The target is acetolactate synthase: MKLAAALVLAATPALAIDVPSGQPVDLQEVLVDEIGAETWLRFRFTAPQIARDGGHIGHAQAGPDMAFLCDTLVIPYMAQYALAGDMIVISLADRVTEFGAVDPDATQFFEAFRVNGDTCIWEAL

The starting nanobody, numbered sequentially along its chain, is: QVQLVESGGGLVQAEGSLRLSCLVSGDISDNNALGWYRQAPGKQREFVARITDDGSTKYADSVRGRFTISKDNSKKTLYLQMGSLQPEDTAVYYCRLLFDDYYWGQGTQVTVSS

A model of the two together, with the target as the first chain:
């Protein structure tokens, strides 16, 4: 069993990240995941307002939020910590979840990107 | 919710061929990628191949040129065409959604005899 290295860096304060929908998001963890010859970086966020029960943010609003997070948070994060990857996966979950565990009550949305310079390019996957 | 069901495994002689299928049912988000993994007895599960929604493919070096991944969106089915099979290809083969690994299939056994 290979443990994904959870890069737990000095906690940045939970500053308001002004995503397009206005919903609060917080970075839960960053994982490095090897898929064949590729390195995939997984940026896992919590976003309580996407919850099926009590939330009001659906995937249509959350998609642009994830693209914004990629450009404004992920790119600087990669530069700061000297991270490289072939694919960036951004996920939002309405609660803290364990990667790889089934949680049928949790709502999650995902988007994938490749980095081109200082910009994330959405992958139509 | 989402279910992944593999089929098509079996016993085959070396240099033979098999085609594995993975039926995807339930609601999945757009922009998923699907992949095949395998696990031989006593070994860690390893990547075999993946295909993105736009048809881009990647393969493990050990199977490049012998295996072909494809999908049929109308049937919601992922395929793995395996050719030139060798005993080291013996494993349980799993399909998986690649962006979050909540969803694995039960696996299908492939056994290659010499």
């Amino acid at each position: 069993m290979k443990l994904a290295a959870a890069l737990v860096l000095a906690a940045t304060p939970a500053l308001a990240i002004d995503v397009p929908s206005g919903q609060p998001v917080d970075l839960q963890e960053v994982l490095v995941d090897e898929i064949g010859a590729e390195t995939w970086l997984r940026f896992r966020f919590t976003a309580p307002q996407i919850a099926r029960d009590g939330g009001h943010i659906g995937h249509a609003q959350a998609g642009p939020d994830m693209a914004f997070l990629c450009d404004t948070l992920v790119i600087p994060y990669m530069a700061q910590y000297a991270l490289a990857g072939d694919m960036i996966v951004i996920s939002l979950a309405d609660r803290v979840t364990e990667f790889g565990a089934v949680d049928p009550d949790a709502t999650q949305f995902f988007e994938a990107f490749r980095v081109n310079g200082d910009t994330c390019i959405w992958e139509a996957l | 919710q989402v279910q992944l069901v593999e089929s098509g495994g079996g016993l085959v002689q070396a240099e033979g061929s098999l085609r594995l299928s993975c039926l995807v049912s339930g609601d999945i988000s757009d922009n998923n990628a699907l992949g095949w993994y395998r696990q031989a007895p006593g070994k860690q599960r390893e990547f075999v191949a993946r295909i993105t929604d736009d048809g881009s493919t990647k393969y493990a070096d050990s199977v490049r040129g012998r295996f072909t991944i494809s999908k049929d969106n109308s049937k919601k089915t992922l395929y793995l065409q395996m050719g030139s099979l060798q005993p080291e290809d013996t494993a349980v083969y799993y399909c998986r959604l690649l962006f979050d690994d909540y969803y694995w299939g039960q696996g299908t056994q492939v056994t290659v005899s010499s």

All structures here are predicted, and every binding outcome is computed from them rather than measured.

Q: Is the Y102->G variant, altered in CDR3, predicted to bind more tightly than the starting design?

A: Yes, far more tightly, and it becomes the parent. The binder's Y102 rested against target V102, whereas glycine makes no lasting contact. Losing a contact does not itself explain a gain, but a smaller, more flexible residue may let CDR3 settle into a better fit.

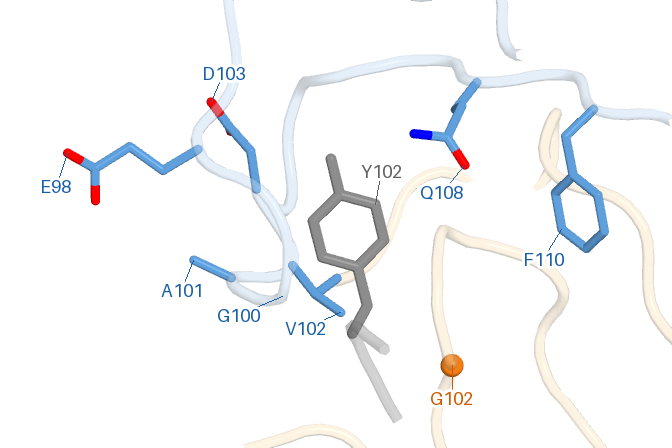
Y102->G near target V102, Q108 and F110, with the old side chain in gray, the new in orange and target residues in blue. The close-ups each come from a single predicted structure, whose polar contacts are dashed; the discussion ignores those that don't recur across predictions.

Q: Should A33->F, in CDR1, be considered a predicted downgrade from the parent?

A: Yes, a large one. Alanine had no stable contact, while phenylalanine lies against target H59 and F109. Aromatic packing looks attractive, but the ring may demand more room than this spot offers.

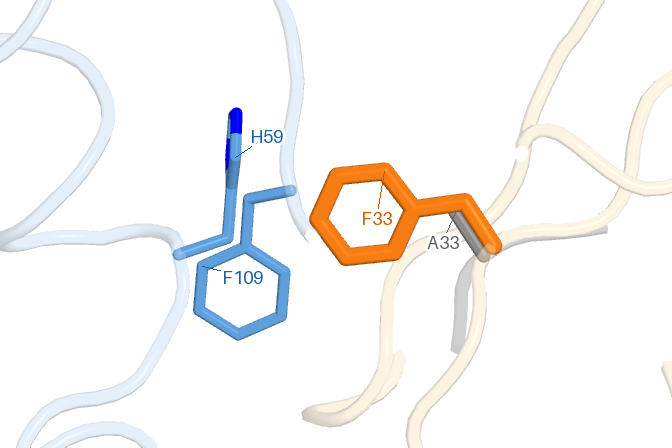
A33->F beside target H59 and F109.

Q: Where does N31->G/D53->G, spanning CDR1 and CDR2, land relative to the parent?

A: On par in the prediction, so the parent stays. N31 touched target R52 and hydrogen-bonded to T107; glycine only grazes T107 and F109. Position 53 has no steady partner either way. Binder S29 gains a hydrogen bond to T107 and D54 meets H59, which may offset the loss.

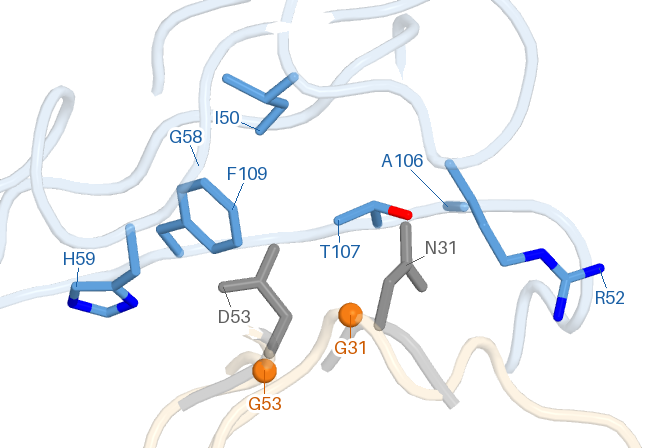
N31->G/D53->G near target R52, H59, T107 and F109.

Q: Could R96->Y, at the base of CDR3, cost the binder some of its grip?

A: Yes, the predicted grip loosens greatly. Arginine hydrogen-bonded to the backbone of target L125, and with tyrosine no reliable binding arrangement emerges. A rigid, neutral ring probably cannot stand in for arginine's long, charged hydrogen-bond donor.

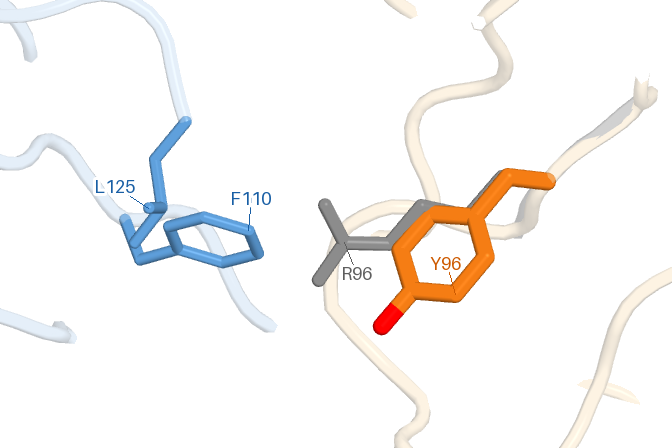
R96->Y laid onto the parent's pose, near target F110 and L125.

Q: Will D101->E, in CDR3, let the binder engage the target more strongly?

A: No, it is predicted to engage far less strongly. Aspartate formed a salt bridge with target R42. Glutamate pairs with R44 instead, hydrogen-bonds to S91 and touches the target's F99 and F110 as the binder shifts. That shift also brings binder R50 near the like-charged target R114. Keeping the charge seems insufficient when the reach changes.

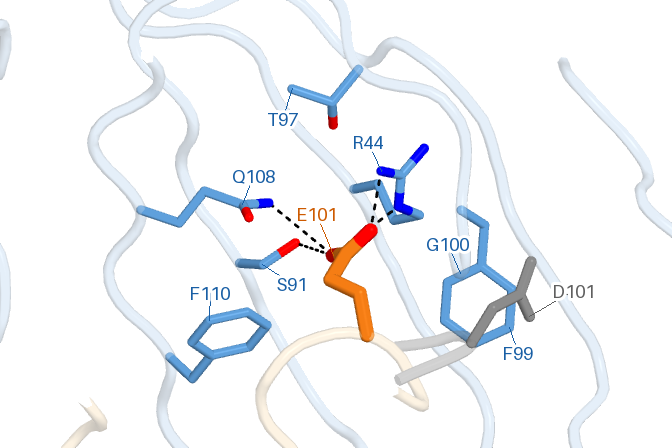
D101->E with the old binder laid onto the new pose, near target R44, S91, F99 and F110.

Q: Does the R50->I variant, altered in CDR2, bind more tightly than the parent?

A: No; predicted binding is much weaker. Arginine made a salt bridge with target E111, which isoleucine cannot form, and the variant cannot be placed with confidence. That charge pair likely helps anchor the binder.

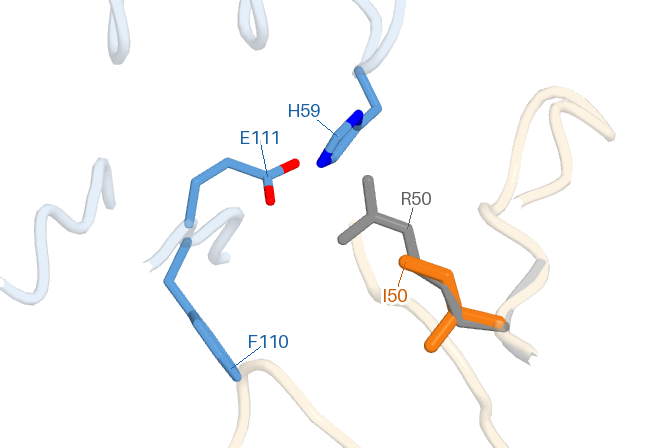
R50->I laid onto the parent's pose, near target H59, F110 and E111.

Q: Is T52->V, in CDR2, a downgrade?

A: No, essentially a lateral move in the prediction, and the parent stays. Threonine leaned on target H59, while the similarly sized valine has no persistent contact. Neither the hydroxyl nor this contact appears essential.

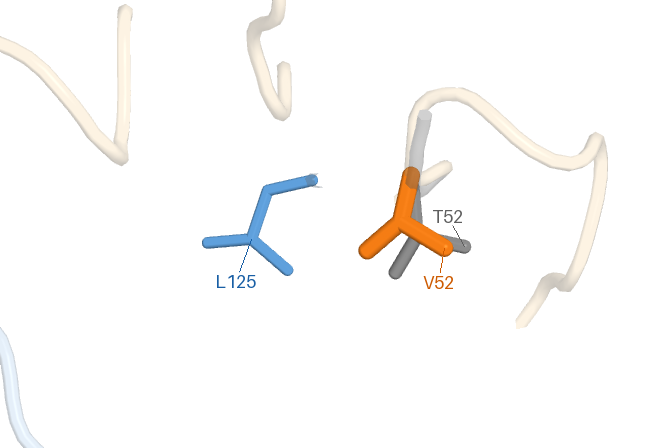
T52->V with the old binder laid onto the new pose and target L125 drawn.

Q: Where does the CDR3 mutation D100->L land relative to the parent?

A: Below it in predicted binding. Aspartate made a salt bridge with target R44, hydrogen-bonded to Q108 and the G100 backbone, and touched the target's F99. Leucine only packs against F110, and the binder moves, bringing its N31 to target A124 and L125. Hydrophobic contact seems a poor trade for this polar network.

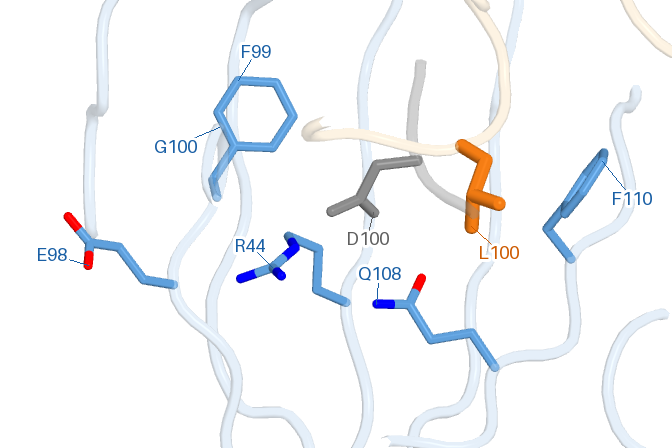
D100->L among target R44, F99, G100, Q108 and F110.

Q: Could R96->K loosen the binder's grip?

A: Yes, the modelled grip loosens sharply. Lysine keeps the positive charge but loses the hydrogen bond to the target's L125 backbone and finds no other partner. Together with the tyrosine result, this suggests that arginine's reach and guanidinium group matter beyond charge alone.

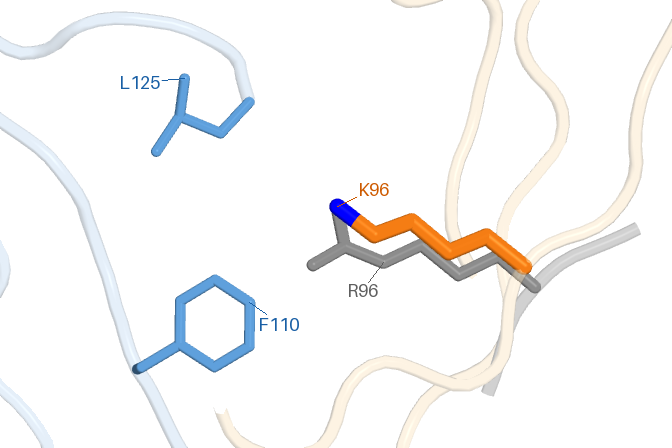
R96->K near target F110 and L125.

Q: Will S29->D, in CDR1, let the binder engage more strongly?

A: No, much less strongly, by prediction. S29 shared a backbone-to-backbone hydrogen bond with target P104, whereas aspartate only brushes H59 in a displaced pose. Since the lost bond did not use the side chain, the effect is probably indirect, perhaps through loop shape or added negative charge.

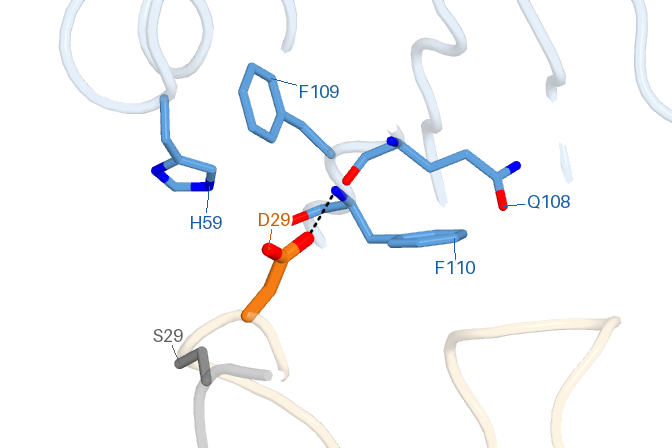
S29->D with the old binder laid onto the new pose, near target H59, Q108, F109 and F110.

Q: Is the CDR2 variant T52->Y/D53->Y expected to bind more tightly than the parent?

A: No; it is expected to bind more weakly. Before, T52 touched target H59 and D53 had no steady partner. Now Y52 hydrogen-bonds to H59 and E111, Y53 bonds to the I50 backbone and lies against R52 and T107, and both touch F109. These additions do not explain the decline, though the pose shifts, perhaps to accommodate the two rings.

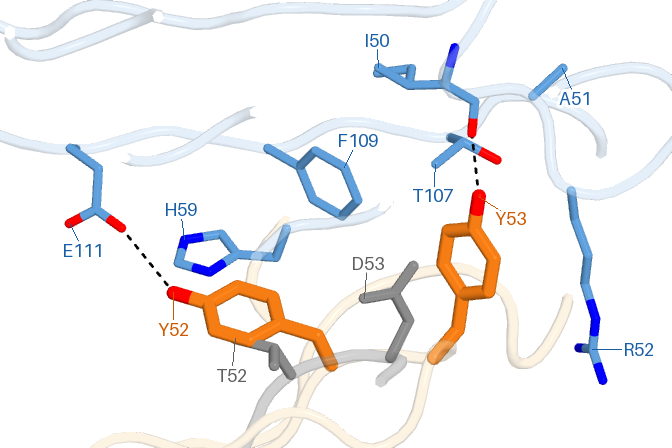
T52->Y/D53->Y among target I50, R52, H59, T107, F109 and E111.

Q: Should D53->G/D101->G be considered a downgrade?

A: Yes, a predicted downgrade. Position 53 remains unengaged, while position 101 exchanges its salt bridge with target R42 for a faint touch on G100, and the binder shifts. The lost bridge is the likelier cause, consistent with the glutamate result, although this pair does not isolate it.

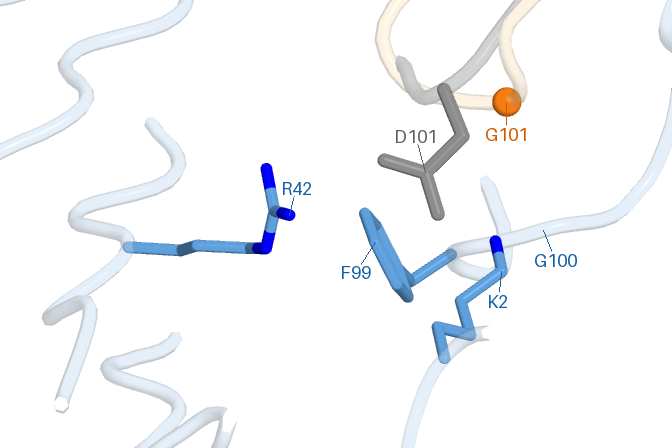
D101->G near target R42, F99 and G100.

Q: Where does N32->S/R50->F, spanning CDR1 and CDR2, land relative to the parent?

A: Far below it in the prediction, with no dependable pose. N32 hydrogen-bonded to the backbone of target A106 and Q108, and R50 paired with E111. Serine is shorter and phenylalanine uncharged, so both anchors may be lost. Replacing R50 was already costly alone, which leaves the share of N32->S unknown.

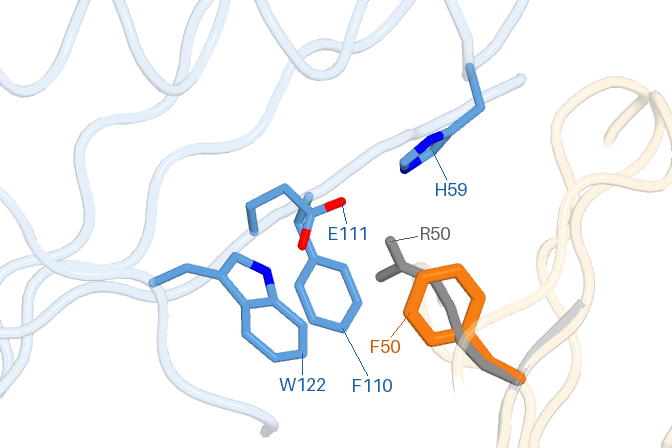
R50->F laid onto the parent's pose, near target H59, E111 and W122.

Q: Could N31->R/L98->R, in CDR1 and CDR3, cost the binder some of its grip?

A: Yes, the computed grip loosens greatly, and no convincing complex forms. N31 sat against target R52 and bonded to T107, while L98 packed against F110. One arginine might repel R52 and the other might spoil a hydrophobic contact, but their effects cannot be separated.

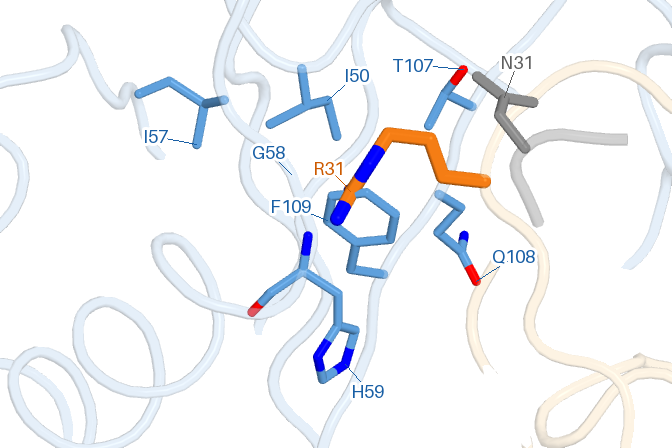
N31->R laid onto the parent's pose, near target I50, H59, T107 and F109.

Q: Will D53->G/Y103->L, in CDR2 and CDR3, let the binder engage more strongly?

A: Yes, it is predicted to engage more strongly, and it becomes the parent. Position 53 still has no partner, and leucine touches target V102 more lightly than tyrosine did. The pose adjusts: binder S29 bonds to T107 and D54 meets H59, although D27 nears the like-charged target D105. The benefit may come from this repositioning, and neither mutation can be credited alone.

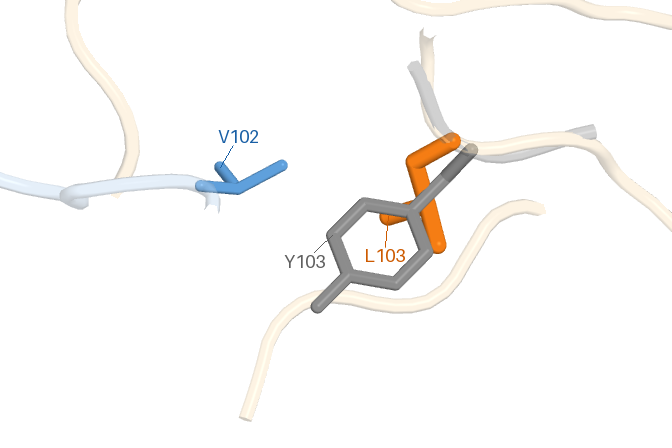
Y103->L beside target V102.

Q: Does the CDR3 variant L97->Y bind more tightly than this parent?

A: Yes, it is predicted to bind more tightly, and it is carried forward. Leucine packed against target V102, which tyrosine merely skims, so the gain seems to arise elsewhere. Binder D27 leaves D105 and rests on P104, N31 takes over from S29 in bonding to T107, and N32 also packs against T107. Better seating of CDR1, with less charge repulsion, is a plausible reason.

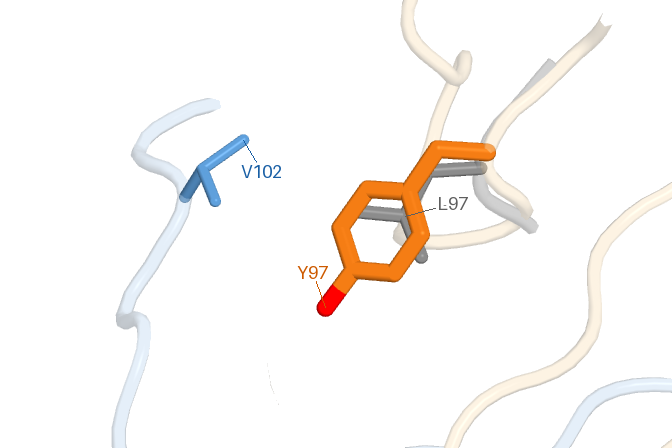
L97->Y beside target V102.

Q: Is T52->S/G102->R, in CDR2 and CDR3, a downgrade from the parent?

A: Yes, a large predicted downgrade, with no trustworthy pose. T52 touched target H59, and G102 had no steady contact. Because valine was tolerated at 52 and removing bulk helped at 102, arginine is the stronger suspect, though it is not tested alone.

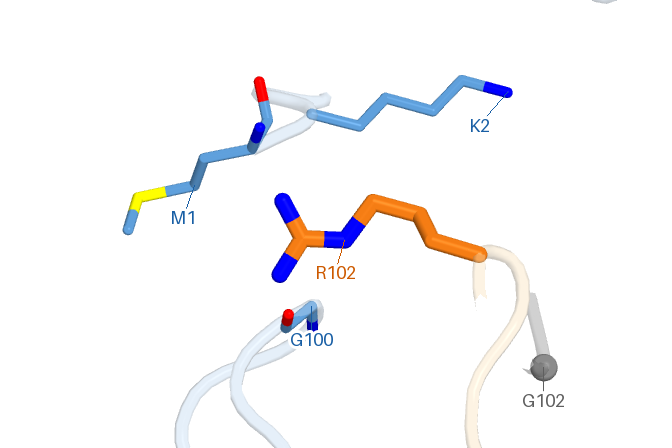
G102->R laid onto the parent's pose, near target M1, K2 and G100.

The best design carries D53->G/L97->Y/Y102->G/Y103->L, has a confidently modelled interface and is predicted to bind far better than the start: QVQLVESGGGLVQAEGSLRLSCLVSGDISDNNALGWYRQAPGKQREFVARITGDGSTKYADSVRGRFTISKDNSKKTLYLQMGSLQPEDTAVYYCRYLFDDGLWGQGTQVTVSS

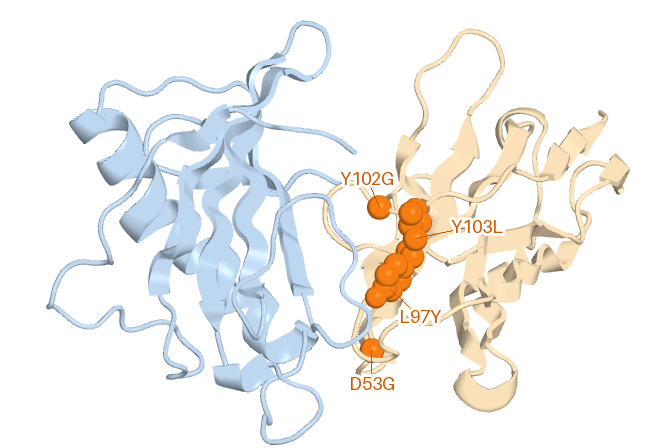
The final complex, with the target in pale blue, the binder in pale orange and side chains that differ from the start as orange spheres.

For this target, the predictions favor precisely placed charges: binder R50 against target E111, R96 at the L125 backbone, and aspartates at 100 and 101 against R44 and R42. Even the conservative lysine at 96 and glutamate at 101 fare poorly. Around these anchors, binder D30 pairs with target R52, N31 and N32 hydrogen-bond along A106 to Q108, and D54 bonds to the backbone of H59 and A60. Hydrophobic contact comes from binder L98 on target F110 and binder F99 on V102, with framework Y37 and F47 covering L125 and A124.

The predictions also favor glycine at binder position 102, tyrosine at 97, and glycine at 53 paired with leucine at 103. They argue against removing the charged anchors, placing aspartate at 29, or adding large rings at 33 or at 52 and 53 together. New contacts at a mutated residue are a poor guide here, since the favored mutations seem to work by letting the rest of the binder sit better.